Side-chain replacements in a minibinder against a Ruminobacter plasmid mobilization protein

The binder covered a largely helical surface in the C-terminal half of a plasmid mobilization protein from an unclassified Ruminobacter, where leucines and aromatic residues lay among charged side chains. All structures and outcomes here were computed predictions, untested by experiment.

Target, possibly a single domain: MKNDNKQKKNNKYEQIHFRISQEDKEIISENARKCNLTVGEYLRQVGCGYTPKNNEHLERIHDLIIVNGDLGRLGGLLKLWLTDQLKVSYYHRKGIVRLLHEIEYNRLQLEEIMEKILKM

Starting binder, 71 residues in three helices: MSRREREEEDFEELKEAAKLMFPQLSDDELRESRGSLDRLLAFARRYGFFSRQARRELRMFREVVDEALRR

Predicted starting complex, target first:
Amino acid sequence: MKNDNKQKKNNKYEQIHFRISQEDKEIISENARKCNLTVGEYLRQVGCGYTPKNNEHLERIHDLIIVNGDLGRLGGLLKLWLTDQLKVSYYHRKGIVRLLHEIEYNRLQLEEIMEKILKM
Amino acid sequence: MSRREREEEDFEELKEAAKLMFPQLSDDELRESRGSLDRLLAFARRYGFFSRQARRELRMFREVVDEALRR
């Protein structure tokens, strides 16, 4: 069966045909999707002894990078607030400082999670 | 005075100060910070980041950024 995603750049493909259960088809299709591959390319790589890369973790890393950047922006804004206010009460300072500590804690946790994912 | 009443008075003081805060930030930079706060609140709710008190303070600070945009 030809792989339409190859855009026919190699017209001398050979074909392999076989029948599988619906259950197996669903499993193979989901595994190929996780690797950002067509079913045919996934089967070709696995059948030739390659282990395709699972891209699902990279999407999670992207989301975490965005959130980590947002935490940094908020932290910078709060620090600027602490240096420029003349009329903010001592209570507001304590609340801002506490929020800055929670930001730093969450950033450290996010960085550890991202590091573990990247090493997988 | 209750904790809630004290927090409401502090928030009103913060809103009055917000109009004078961040004179070095453009309106676009303030809008970008507001977007970051919105994403952080959504993320915190979905995945359980930040304590309940911190989420309340984030919402109050988001309102501070909104008030600064009215400068």

Every replacement was made in the binder, and each variant was built from and compared with the reference, the best design up to that point.

1. Aspartate 10 to leucine and leucine 40 to isoleucine. Predicted outcome: a gain of affinity. In helix 1, Leu10 kept the backbone hydrogen bond to target His92 and lay against both His92 and Tyr91, rings that may suit an uncharged neighbour. In helix 2, Ile40 met the same target residues as before, Asp70, Leu71 and Leu74. Both replacements were carried forward, their separate contributions unknown.

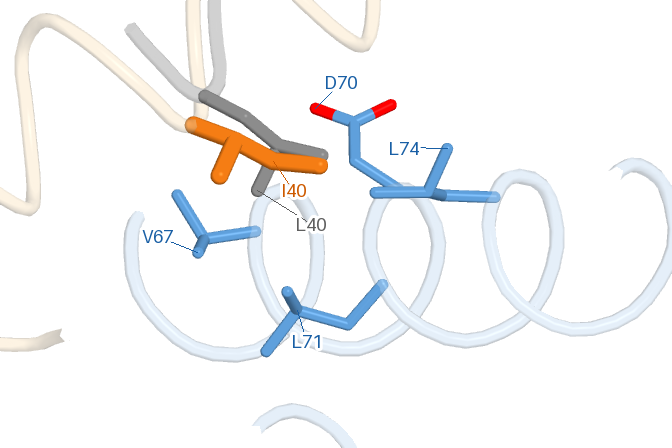
Leucine 40 to isoleucine near target Asp70, Leu71 and Leu74, with the old side chain gray, the new one orange and target residues blue. The close-ups each come from a single predicted structure, whose polar contacts are dashed; a bond that most other predictions lack is treated as absent in the text.

2. With leucine 20 to isoleucine, leucine 25 to tyrosine and phenylalanine 49 to tyrosine, the modelled interaction became much stronger. Ile20 only grazed the target. In the loops, Tyr25 turned a faint contact with target Leu77 into a firm one and hydrogen-bonded to Trp81, while Tyr49 kept target Leu110 and exchanged Asn106 for Ile113. The binder shifted, pairing its Glu9 with target Arg98, so the gain may have reflected the whole new placement. This variant became the reference.

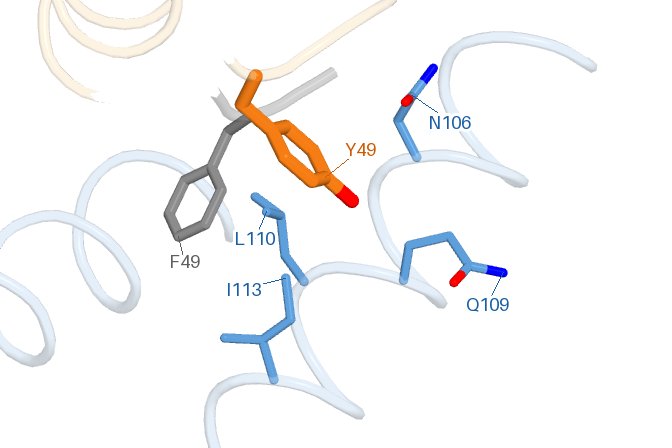
Phenylalanine 49 to tyrosine near target Asn106, Leu110 and Ile113, with the old binder laid onto the new pose.

3. Leucine 14 to isoleucine, isoleucine 40 to leucine and tyrosine 47 to arginine versus the reference: a large advantage to the reference in predicted binding. The variant had no reliable placement. Leu14 had touched target Ile96, Ile40 the patch around Leu71, and Tyr47 had hydrogen-bonded to target Asp63 beside Arg60. An arginine there might have been repelled by Arg60, although no replacement was isolated.

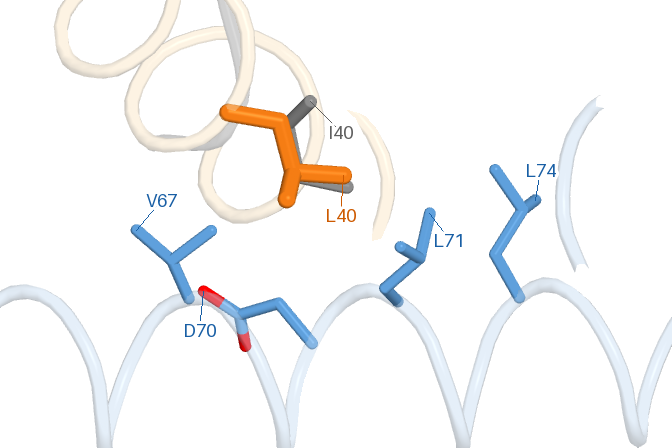
Isoleucine 40 to leucine near target Val67, Leu71 and Leu74.

4. The binder with tyrosine 25 to glycine, arginine 46 to tyrosine and serine 51 to proline was predicted to bind far more weakly than the reference. Gly25 lost target Leu77 and Trp81, and the neutral Tyr46 lost helix 2's salt bridges to target Glu59 and Asp63. Pro51 pressed against target Glu102, apparently too little compensation, and the binder moved.

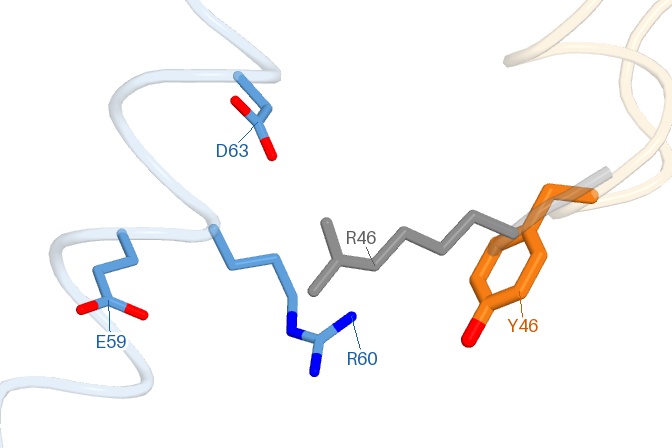
Arginine 46 to tyrosine near target Glu59, Arg60 and Asp63.

5. Serine 36 to leucine, phenylalanine 43 to histidine and phenylalanine 61 to glutamate. Predicted outcome: a large loss of affinity. Leu36 replaced hydrogen bonds to target Asp70 and Arg73 with nonpolar contact. His43 kept target Val67 but lost Asp63, Leu64 and Leu110, and Glu61, in helix 3, withdrew from target Leu78 and only brushed Trp81. Polar groups probably suited these oily patches poorly, and the binder shifted.

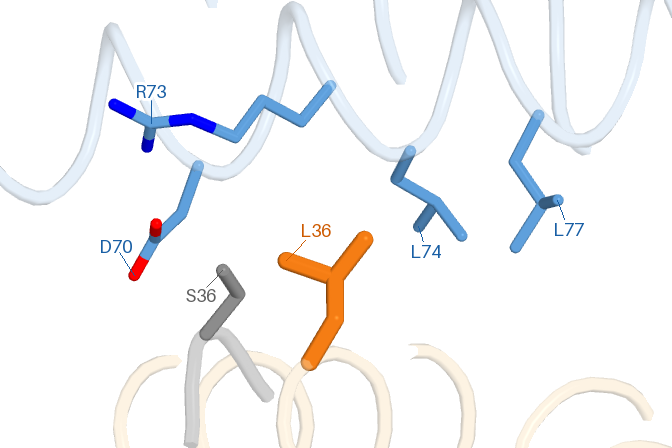
Serine 36 to leucine near target Asp70, Arg73 and Leu74.

6. With leucine 14 to lysine and leucine 58 to phenylalanine, the modelled interaction weakened sharply, and no dependable complex emerged. Leu14 had rested on target Ile96, an unlikely partner for a charge. Leu58 had only skimmed target Leu99, so a larger ring might instead have disturbed the binder's own helices.

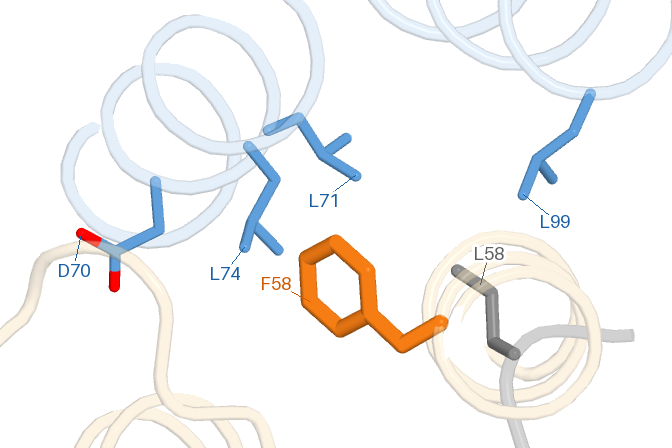
Leucine 58 to phenylalanine near target Leu71, Leu74 and Leu99.

7. Glutamate 16 to asparagine and leucine 37 to serine versus the reference: the reference led widely in predicted binding. The variant's position on the target was uncertain. Glu16 had made no lasting contact, whereas Leu37 had covered target Leu74. Losing that hydrophobic cover seemed the likelier cause, though asparagine could also have weakened helix 1.

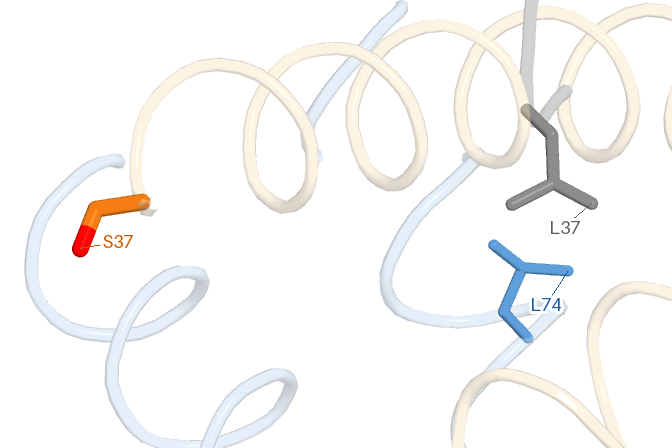
Leucine 37 to serine near target Leu74, with the variant laid onto the earlier design's pose.

8. The binder with glutamate 9 to arginine and glutamate 13 to isoleucine fell far below the reference in predicted affinity. Arg9 gave up the salt bridge to target Arg98 and bonded to Tyr91 instead. Glu13 had hydrogen-bonded to the target backbone at Lys94, Gly95 and Ile96, near the start of a helix, where a negative charge is generally welcome. Ile13 could not do this and merely leaned on target Tyr91 and His92.

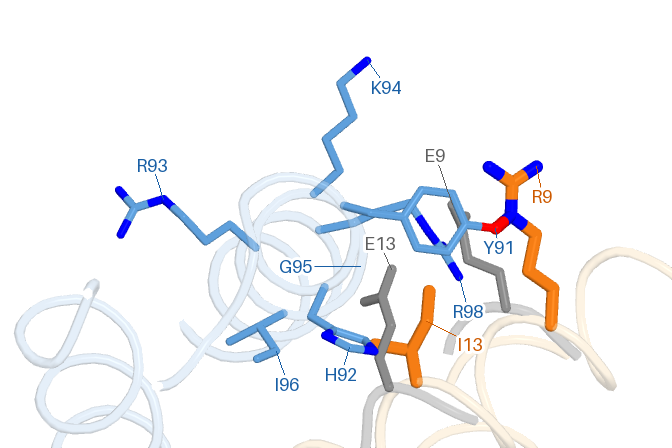
Glutamate 9 to arginine and glutamate 13 to isoleucine near target Tyr91, His92, Lys94 to Ile96, and Arg98.

9. Glutamate 13 to arginine, phenylalanine 22 to serine and phenylalanine 61 to tyrosine. Predicted outcome: a steep drop in affinity. Arg13 lost the backbone hydrogen bonds, and Ser22 lost helix 1's contact from that position to target Trp81. Tyr61 added target Ile96 and Leu99 to its partners Leu78 and Trp81, but any benefit was apparently outweighed.

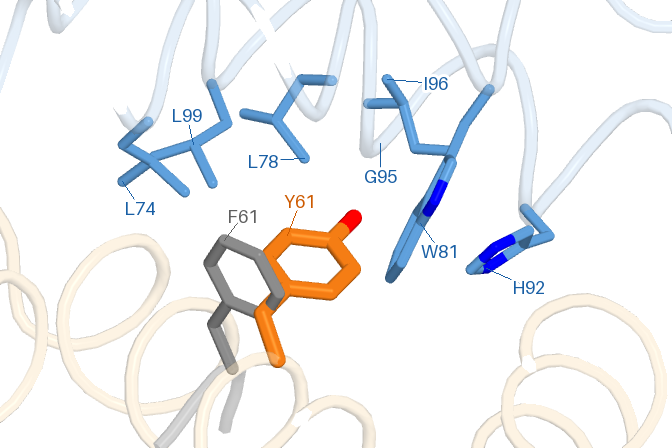
Phenylalanine 61 to tyrosine near target Leu78, Trp81, Ile96 and Leu99.

10. With phenylalanine 22 to methionine, arginine 39 to glutamate and isoleucine 40 to tryptophan, the computed interaction lost much of its strength. No placement could be trusted. The variant removed a ring from beside target Trp81, reversed the charge that had paired with target Asp70, and put a bulky indole where isoleucine had met target Leu71 and Leu74. Any of these could have been responsible.

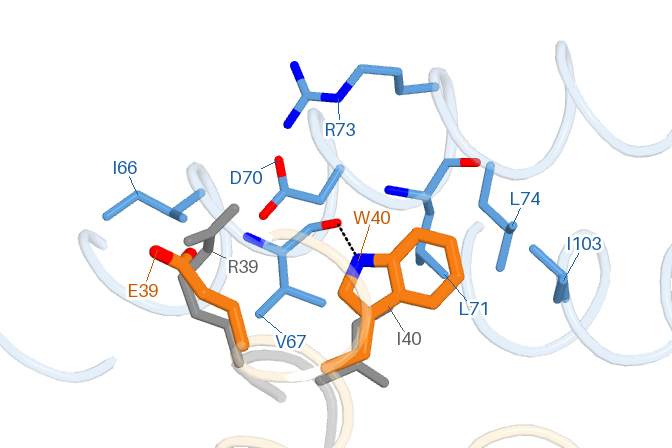
Arginine 39 to glutamate and isoleucine 40 to tryptophan near target Asp70, Leu71, Arg73 and Leu74.

11. Methionine 21 to phenylalanine versus the reference: advantage to the variant in predicted binding. Met21, in helix 1, had touched target Trp81 and Gln85. Phe21 kept Trp81 and reached target Asp84, Lys87 and Tyr91, suggesting that a flat ring fitted well among these aromatic neighbours. Binder Glu16 also gained hydrogen bonds to target His92. Phe21 joined the reference.

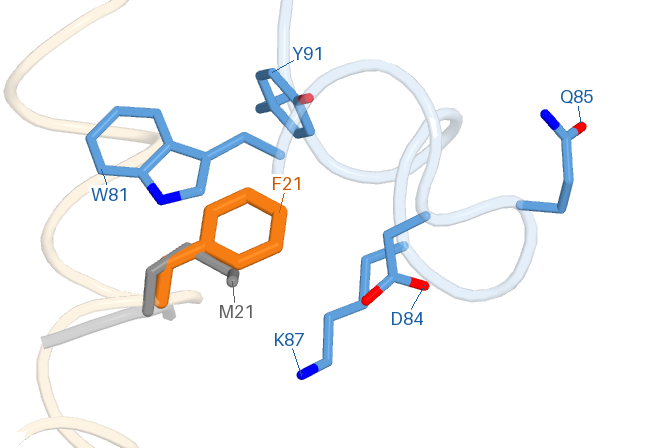
Methionine 21 to phenylalanine near target Trp81, Asp84, Lys87 and Tyr91.

12. The binder with serine 36 to isoleucine was predicted to underperform the reference by a wide margin. Ile36 still touched target Asp70 and Arg73 but hydrogen-bonded to neither, and the distant bonds from binder Glu16 to target His92 vanished. Branching close to the backbone may have fitted poorly here, but the contacts did not settle the cause.

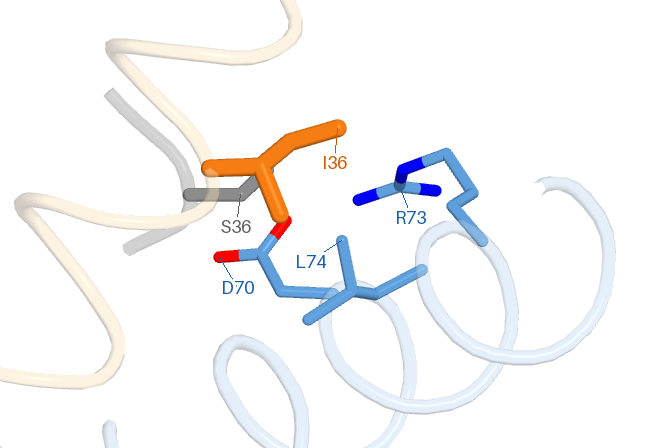
Serine 36 to isoleucine near target Asp70, Arg73 and Leu74.

13. Glutamate 9 to glutamine, phenylalanine 43 to tryptophan and phenylalanine 50 to tyrosine. Predicted outcome: a large loss of affinity, with no credible placement. Gln9 lacked the charge that had paired with target Arg98. Phe43 had lain against target Leu64 and Val67, loop residue Phe50 against Leu71, and both against Leu110. Extra bulk or a hydroxyl may have been hard to accommodate there.

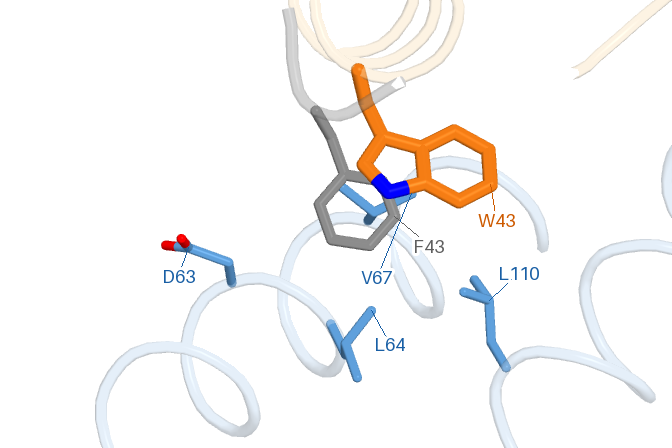
Phenylalanine 43 to tryptophan near target Leu64, Val67 and Leu110.

14. With glutamate 32 to methionine and serine 36 to tryptophan, the modelled interaction kept about the same strength. Met32 lost helix 2's salt bridge to target Arg73. Trp36 lost the serine's hydrogen bonds but spread over target Asp70, Arg73, Leu74 and Leu77, perhaps compensating with its broad face. Those polar bonds thus appeared replaceable. The reference stayed unchanged.

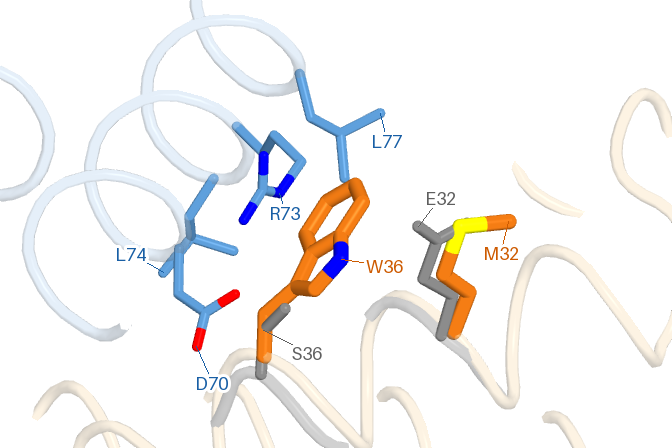
Glutamate 32 to methionine and serine 36 to tryptophan near target Asp70, Arg73, Leu74 and Leu77.

15. Arginine 6 to tyrosine and tyrosine 47 to phenylalanine versus the reference: predicted binding strongly favored the reference. Tyr6 left target Arg98 for Tyr91 and His92 as the binder shifted. Phe47, without a hydroxyl, lost the hydrogen bond to target Asp63 and the contact with Arg60. Either replacement might have unseated the binder.

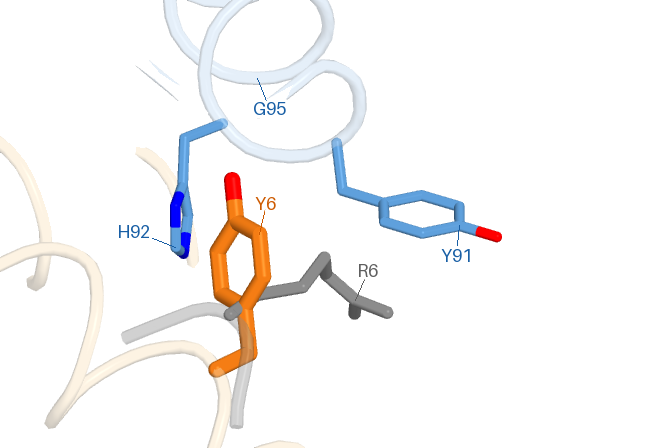
Arginine 6 to tyrosine near target Tyr91, His92 and Gly95, with the old binder laid onto the new pose.

16. The binder with tyrosine 25 to phenylalanine, serine 36 to histidine and phenylalanine 61 to glycine was expected to bind much less tightly than the reference. Phe25 touched target Leu77 and Trp81 without the hydrogen bond, while His36 retained a bond to target Asp70. Gly61 abandoned target Leu78 and Trp81 and may have destabilized helix 3. The binder again changed position.

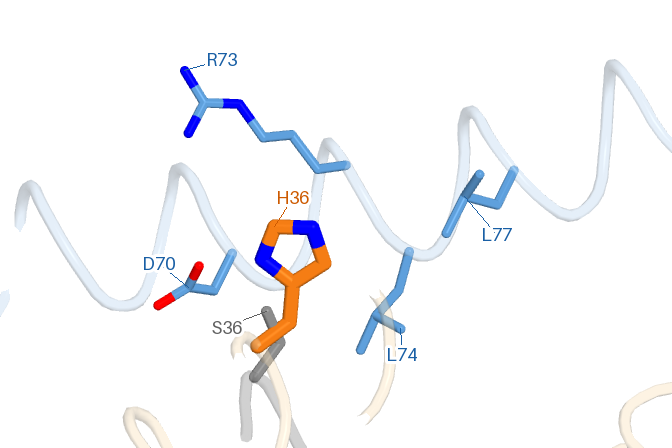
Serine 36 to histidine near target Asp70, Arg73 and Leu74.

17. Glutamate 13 to threonine. Predicted outcome: a large loss of affinity. The short, neutral Thr13 touched target His92 and Ile96 but lost all the backbone hydrogen bonds, and binder Glu9 parted from target Arg98. This single replacement, consistent with the isoleucine and arginine variants, suggested that glutamate's reach and charge anchored helix 1.

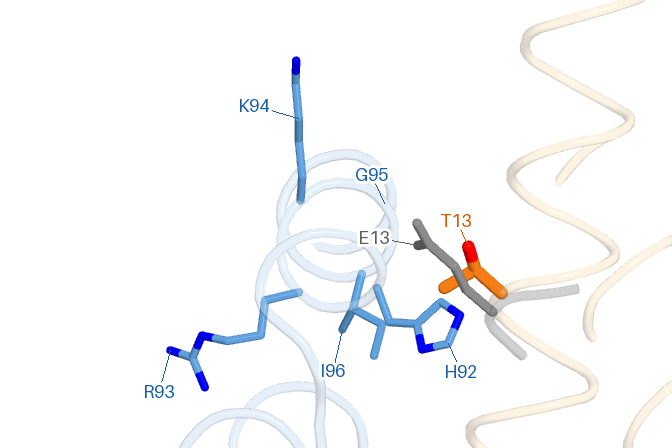
Glutamate 13 to threonine near target His92, Lys94, Gly95 and Ile96.

The best design overall was variant 11, carrying Leu10, Ile20, Phe21, Tyr25, Ile40 and Tyr49. Its interface was modelled with confidence, and its predicted binding far exceeded that of the starting binder.

Final binder: MSRREREEELFEELKEAAKIFFPQYSDDELRESRGSLDRILAFARRYGYFSRQARRELRMFREVVDEALRR

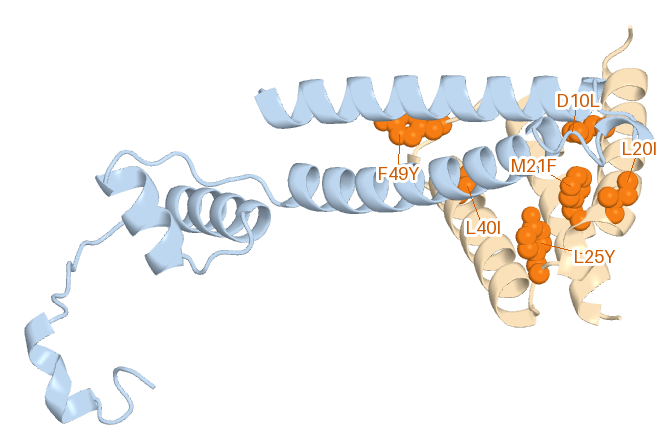
The final complex, with the target pale blue, the binder pale orange and side chains that differ from the start as orange spheres.

The predictions most directly favored glutamate at binder position 13, facing the target backbone from Lys94 to Ile96, and phenylalanine at 21, beside target Trp81 and Tyr91. Evidence elsewhere came mostly from combined replacements. It favored aromatic rings at binder 22, 25 and 61 around target Leu77, Leu78 and Trp81, and at 43, 49 and 50 along target Val67, Leu71, Leu110 and Ile113. Aliphatic side chains suited binder 10 and 14, against target Ile96, and 37 and 40, against target Leu74. Among polar partners, the preferred design set binder Glu9 opposite target Arg98, Arg39 opposite Asp70, and Arg46 and Tyr47 opposite Asp63. Binder position 36 accepted serine, or tryptophan together with Met32, but not isoleucine. The predictions argued against replacing Glu13, reversing the paired charges, putting small or polar residues on the hydrophobic patches, and crowding positions 40 and 43 with tryptophan.